Researcher: The target is the ATP synthase epsilon chain from an Oscillospiraceae bacterium.

Target sequence: MSEFLFEIITPSKQFFKGQAEQVICQTTDGEMGILKGHGTMVATLTIGEIRIKTGGEWKNAYISGGFMEVRNDEVLVFSNCCEWPEEIDEAKAEESRRKAAELMLHEQNVREHRHNEITLARAMARLKVKKEYRNVR

Starting minibinder: SEEEDRKEISQEELEELKAELLEGVLAGLKRARKNGIKVLMTEKQVKEFVKDFIDETEEENGPVTRKQRRQIRAFTKAIKTR

Structure prediction before any mutation:
Amino acid sequence: MSEFLFEIITPSKQFFKGQAEQVICQTTDGEMGILKGHGTMVATLTIGEIRIKTGGEWKNAYISGGFMEVRNDEVLVFSNCCEWPEEIDEAKAEESRRKAAELMLHEQNVREHRHNEITLARAMARLKVKKEYRNVR
Amino acid sequence: SEEEDRKEISQEELEELKAELLEGVLAGLKRARKNGIKVLMTEKQVKEFVKDFIDETEEENGPVTRKQRRQIRAFTKAIKTR
Repeated sequence: MSEFLFEIITPSKQFFKGQAEQVICQTTDGEMGILKGHGTMVATLTIGEIRIKTGGEWKNAYISGGFMEVRNDEVLVFSNCCEWPEEIDEAKAEESRRKAAELMLHEQNVREHRHNEITLARAMARLKVKKEYRNVR
Repeated sequence: SEEEDRKEISQEELEELKAELLEGVLAGLKRARKNGIKVLMTEKQVKEFVKDFIDETEEENGPVTRKQRRQIRAFTKAIKTR
């Protein structure tokens, strides 16, 4: 299987670095799959799940958005935050989801609405990643 | 040291970091466009991304530390020079 170098960096650590067969991520233009030989591009990733096929196995993780550069069969992602399913505190994510939903009922302006939407999206994505991990394990 | 790495940067240092990241990303996009590289984001989208990136990092990870600033600067340098 053809592989390319894939790396995810966050402000706190190198989250992943290794050979990947495929990466599936969410962009502002929709879901995108990256294989070896993908054309050179730069894109913004949105909040959601990132899936990495490496060593013949799929791994999923939460990603809070980021900047992606595909170049010379190397893919670099810089993200605010990434979490493996094992790192996700489901109870905290559920609390965040509930609080954000409640705050959206009392918003006073566009900035608060956007902030609450982002908070809700982060919580929902974390919960989805955690749920999918439990269903496979 | 790990103790120095955990120290929070000042508000002034935070604003400087935001400006550095914006300049780096815009420079990288300008070079990408000159070289015919497909860019799936507008300049406005980039500016919004950069403005929010540090704030969102603090929301996810707590106040920006010296270690985190070093990581962000390394990324900024990489996209400026790649």

Modeller: All structures and binding effects here come from computation rather than measurement.

Researcher: What does Phe49→Val do in the binder's third helix?

Modeller: Predicted binding is essentially unchanged. Phenylalanine lies against the target's Gly66 and Phe67, while valine keeps Phe67 and trades Gly66 for Thr44. A smaller hydrophobic side chain apparently suffices, but the starting design remains the incumbent.

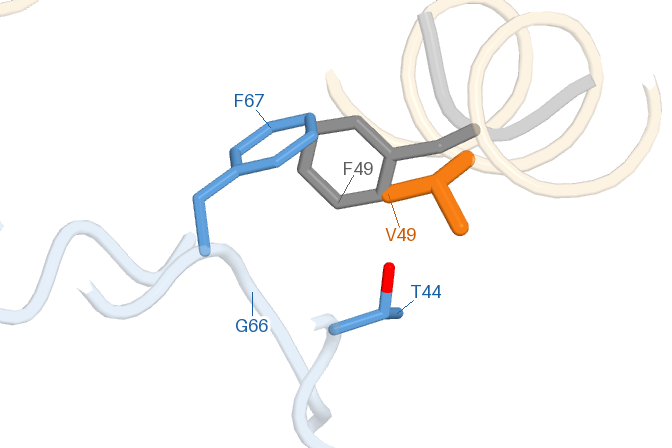
Phe49→Val beside target Thr44, Gly66 and Phe67, with the old side chain gray, the new one orange and target residues blue. These views use one predicted model apiece and draw its polar contacts as dashes; the description keeps to bonds found in a majority of the models.

Researcher: And Glu60→Met, further along that helix?

Modeller: That is predicted to strengthen binding greatly, and it becomes the incumbent. Methionine keeps the contact with target Cys81 but gives up a hydrogen bond to Tyr62 and salt bridges to Arg122 and Arg126. The binder repositions: its Val39 meets target Val42, and its Gln45 and Glu56 hydrogen-bond to Thr44 and Ser64. The new fit may outweigh the lost charge pairs.

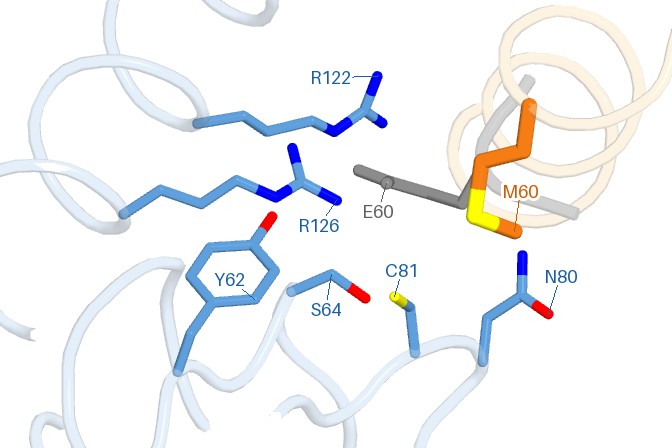
Glu60→Met near target Tyr62, Cys81, Arg122 and Arg126.

Researcher: What about Ile37→Arg, in the loop after the second helix?

Modeller: Predicted affinity decreases sharply. Isoleucine touches the target's Thr40 and Met41, whereas arginine touches only Thr40. A charged group is probably a poor substitute for a compact hydrocarbon beside methionine.

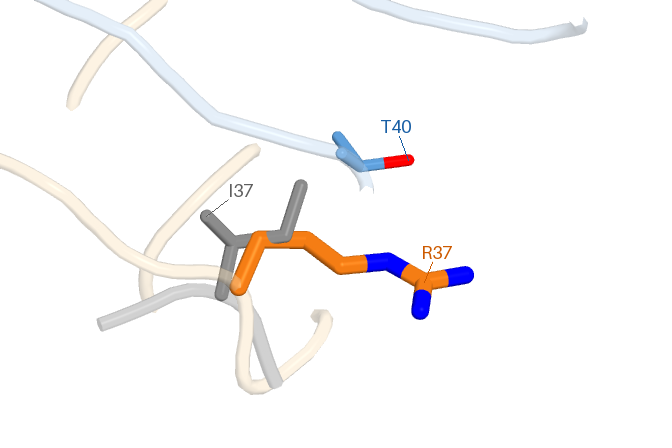
Ile37→Arg beside target Thr40.

Researcher: How does Ala78→Val fare in the fourth helix?

Modeller: It comes out far behind in the prediction. Alanine only grazes target Phe78, and valine only grazes Leu76. Hydrogen bonds to target Thr44 and Asn80 disappear elsewhere, but the local contacts don't explain so large an effect.

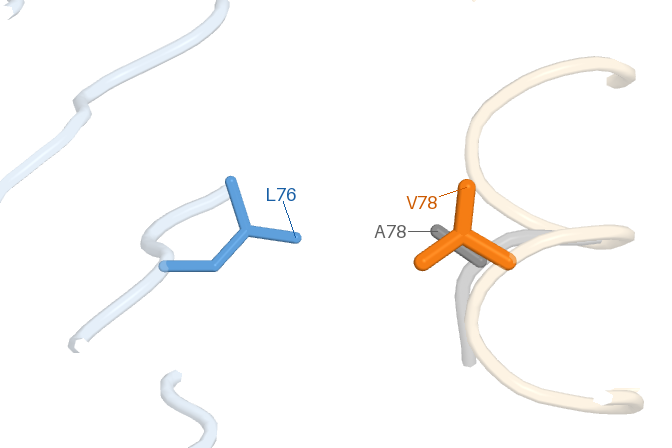
Ala78→Val near target Leu76.

Researcher: What happens with Arg82→Lys, at the binder's C-terminus?

Modeller: There is a large predicted loss. Arginine forms a salt bridge with target Glu7, hydrogen-bonds through its backbone to Arg71, and rests on Leu76 and Phe78. Lysine merely touches Arg71, and the binder shifts. Positive charge alone seems insufficient, perhaps because arginine's broad guanidinium group reaches further and offers more hydrogen bonds.

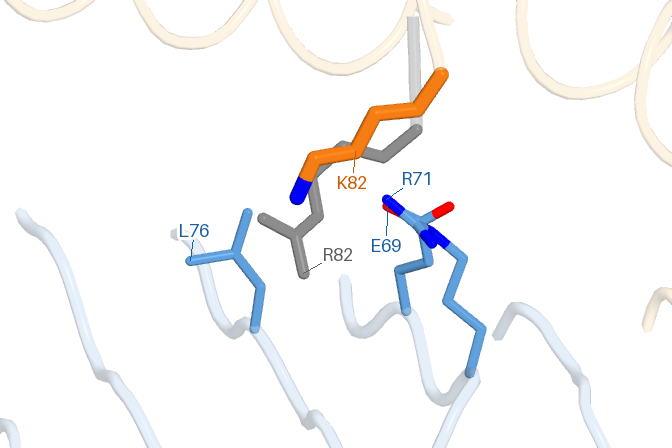
Arg82→Lys near target Glu69, Arg71 and Leu76.

Researcher: And Glu56→Lys, in the third helix?

Modeller: It is expected to hurt considerably. Glutamate hydrogen-bonds to the target's Ser64 and Asn80 and pairs with Arg122. Lysine loses all of this and puts a positive charge near that arginine, so repulsion may contribute to the accompanying shift of the binder.

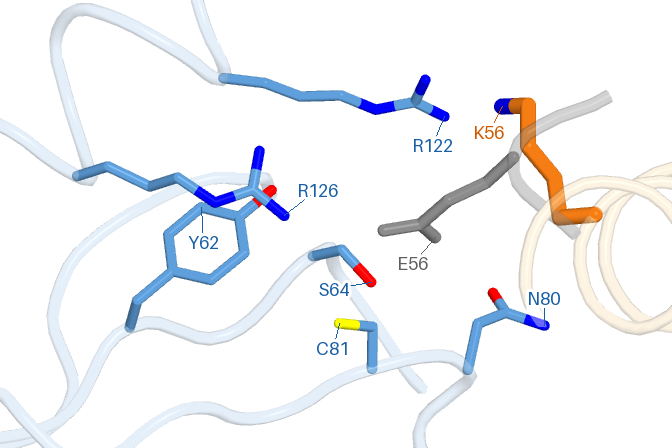
Glu56→Lys near target Ser64, Asn80 and Arg122.

Researcher: What does Arg82→Leu do?

Modeller: It is predicted to weaken binding substantially. The binder moves, and leucine settles against the target's Val42 and Glu69. That packing apparently cannot replace the Glu7 salt bridge and arginine's other contacts.

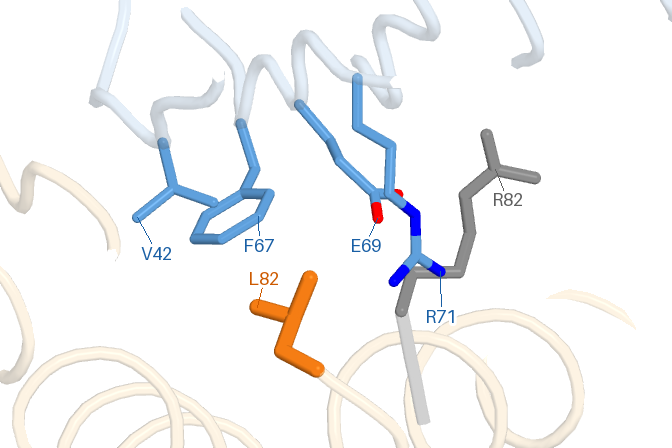
Arg82→Leu near target Val42, Phe67, Glu69 and Arg71.

Researcher: And Arg82→Thr?

Modeller: This also falls far behind in the prediction. Threonine hydrogen-bonds to target Glu69 in a shifted arrangement. Like lysine and leucine, it lacks the Glu7 salt bridge, which suggests that this pairing helps hold the terminus in place.

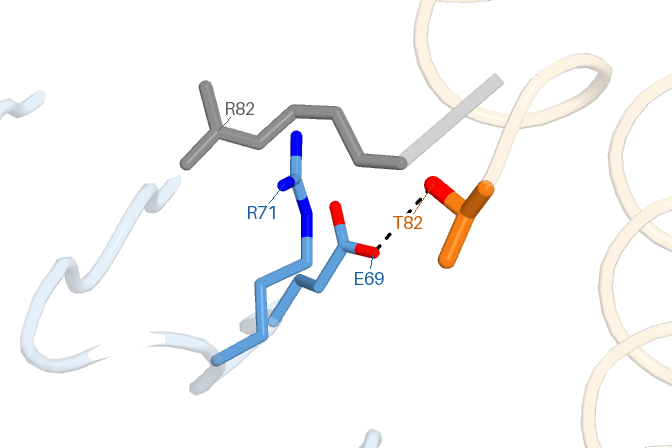
Arg82→Thr near target Glu69 and Arg71.

Researcher: How about Gln71→Ser, in the fourth helix?

Modeller: Predicted affinity decreases markedly. Glutamine lies across the target's Pro11 and Ser12. Serine keeps Pro11 and adds a hydrogen bond to the Thr10 backbone, but loses Ser12. The binder also shifts, and its loop loses contacts with target Met41 and Val42, possibly costing more than the new bond supplies.

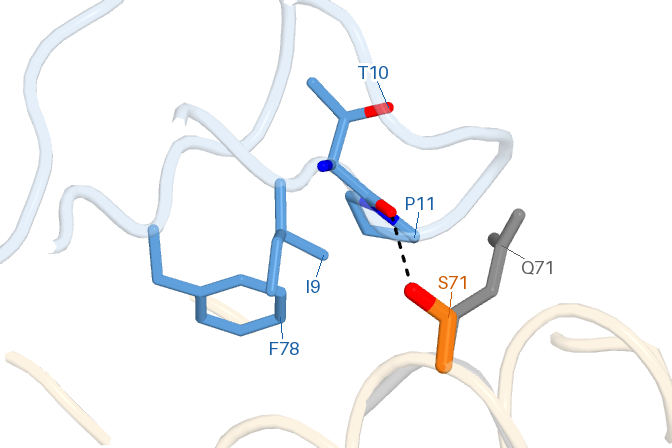
Gln71→Ser near target Thr10 and Pro11.

Researcher: And Gln71→Ala?

Modeller: Again, the predicted loss is large. Alanine likewise retains target Pro11 and loses Ser12. Both replacements are short, so glutamine's length may matter for covering this target loop.

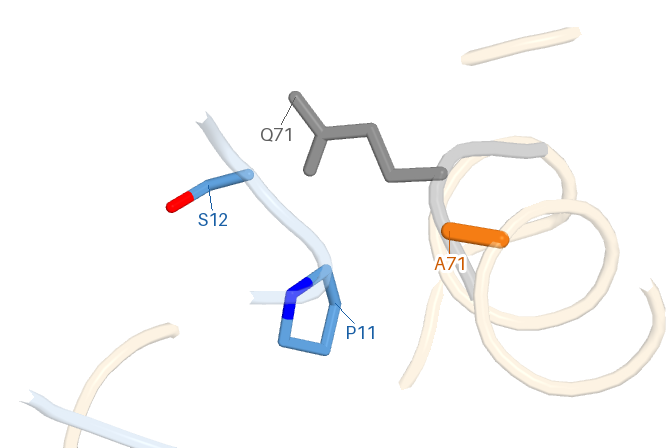
Gln71→Ala beside target Pro11 and Ser12.

Researcher: What comes of Phe53→Trp, in the third helix?

Modeller: It is expected to hurt badly. Both residues touch target Asn80 and hydrogen-bond to it through their backbone, but tryptophan leaves Pro11 for Ser79. Aromatic rings stack well on proline, and the larger ring may not fit in the same orientation.

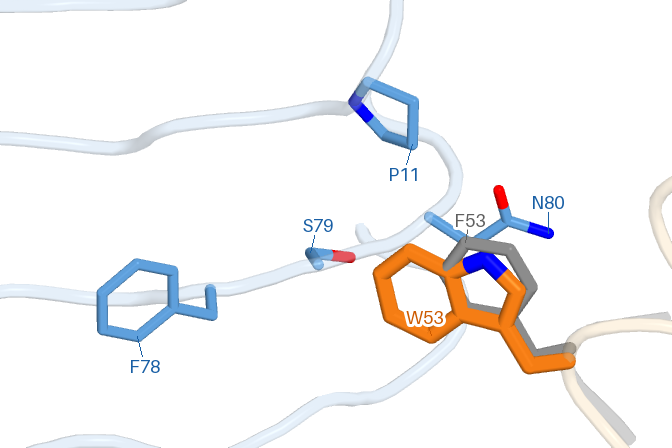
Phe53→Trp near target Pro11, Ser79 and Asn80.

Researcher: And Val39→Leu, in the binder's loop?

Modeller: Predicted binding is much weaker. Either side chain contacts target Val42, so that contact doesn't explain it, though hydrogen bonds to Thr44 and Asn80 vanish elsewhere. The neighbouring binder residues 38 and 40 pair with the Val42 backbone, and beta-branched valine may better support that strand-like shape.

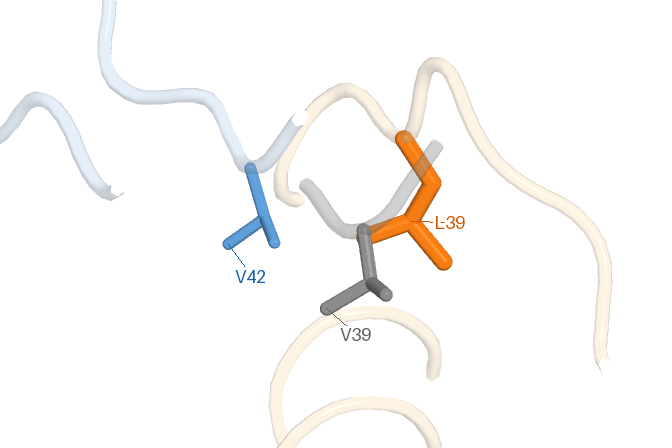
Val39→Leu beside target Val42.

Researcher: What about Glu56→Arg?

Modeller: It brings a large predicted loss. As with lysine, the bonds to target Ser64, Asn80 and Arg122 go, a positive charge sits near Arg122, and the binder moves. Both results suggest this site prefers an acid that can accept hydrogen bonds.

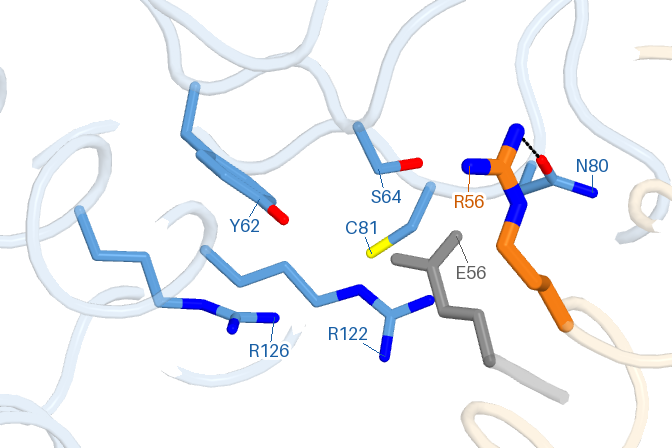
Glu56→Arg near target Ser64, Asn80 and Arg122.

Researcher: How does Gly28→Arg fare in the second helix?

Modeller: Predicted affinity increases, and this design becomes the incumbent, retaining Met60. Glycine has no consistent contact, whereas arginine lies against the target's Phe67 and Phe78 and forms a salt bridge with Glu69. Those additions seem to outweigh the nearby positive charge of target Arg71, along with binder Arg82 leaving Leu76 and Phe78 and binder Glu59 losing its salt bridge to Arg122.

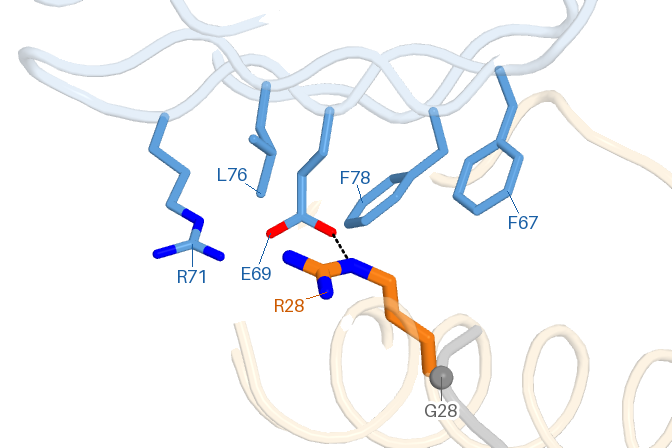
Gly28→Arg near target Phe67, Glu69, Arg71 and Phe78.

Researcher: And Ala78→Ile?

Modeller: It comes out level in the prediction, so the incumbent stays. Where alanine skims target Phe78, isoleucine contacts Ile9, but binder Arg82 loses its own Ile9 contact, perhaps cancelling any benefit. Bulk alone is unlikely to explain valine's earlier result, although that design lacked Arg28.

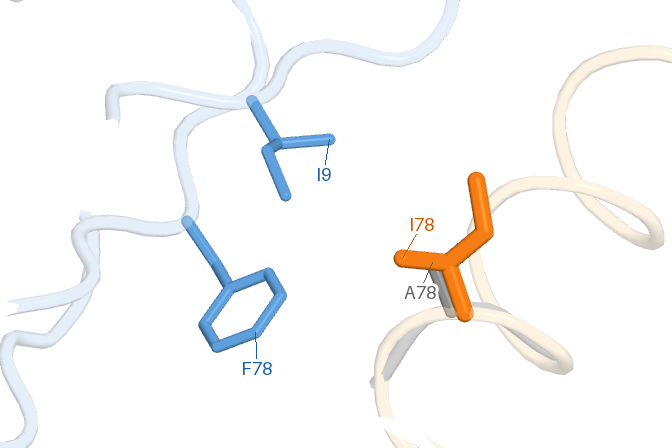
Ala78→Ile near target Ile9 and Phe78.

Researcher: What does Leu40→Tyr do in the loop?

Modeller: Predicted affinity hardly moves, and the incumbent stands. Both residues touch target Met41 and keep the backbone hydrogen bond with Val42. That bond needs no particular side chain, which may explain the tolerance.

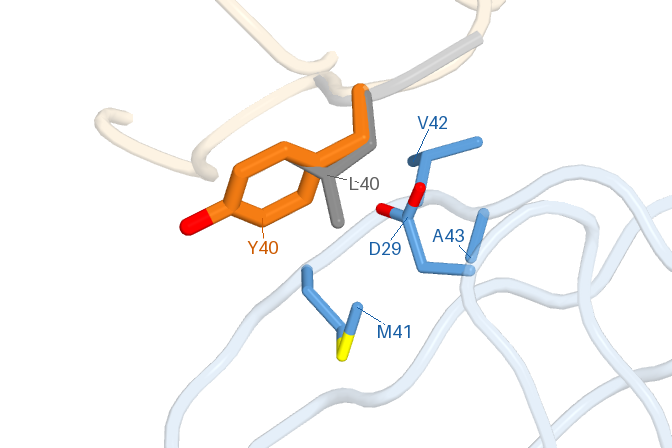
Leu40→Tyr beside target Met41 and Val42.

Researcher: Which design is best overall?

Modeller: The one carrying Gly28→Arg/Glu60→Met, which comes out far ahead of the start in the prediction, with a confidently modelled interface.

Its sequence: SEEEDRKEISQEELEELKAELLEGVLARLKRARKNGIKVLMTEKQVKEFVKDFIDETEEMNGPVTRKQRRQIRAFTKAIKTR

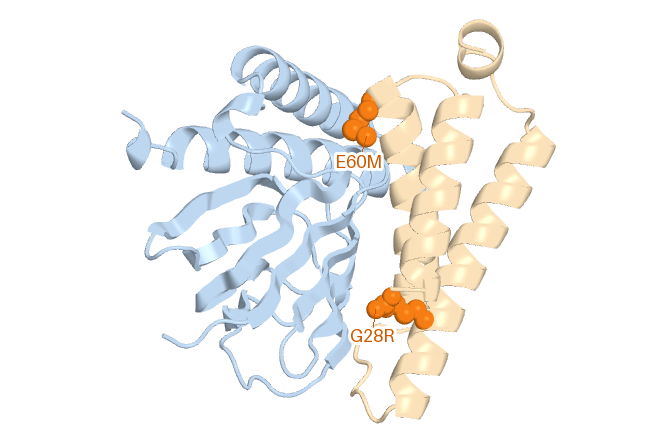
The final complex, with the target pale blue, the binder pale orange and the side chains at 28 and 60 as orange spheres.

Researcher: So what does this target want from a binder?

Modeller: The predictions favor hydrophobic cover over the target's Phe67, Phe78 and Pro11, supplied here by binder Val25, Phe49, Phe53, Phe75 and Ile79. They also favor a loop that pairs with the target's Val42 backbone, with isoleucine at binder position 37 and valine at 39.

Around that core, they favor binder Arg28 for target Glu69, Arg82 for Glu7, Glu56 for Ser64, Asn80 and Arg122, and methionine over glutamate at 60, beside Cys81.

Binder positions 40 and 49 each tolerate the alternative tried, and 78 accepts isoleucine, though valine fares poorly in the earlier background. The predictions argue against positive charge at 37 or 56, short side chains at 71, larger ones at 39 or 53, and replacing Arg82, even with lysine.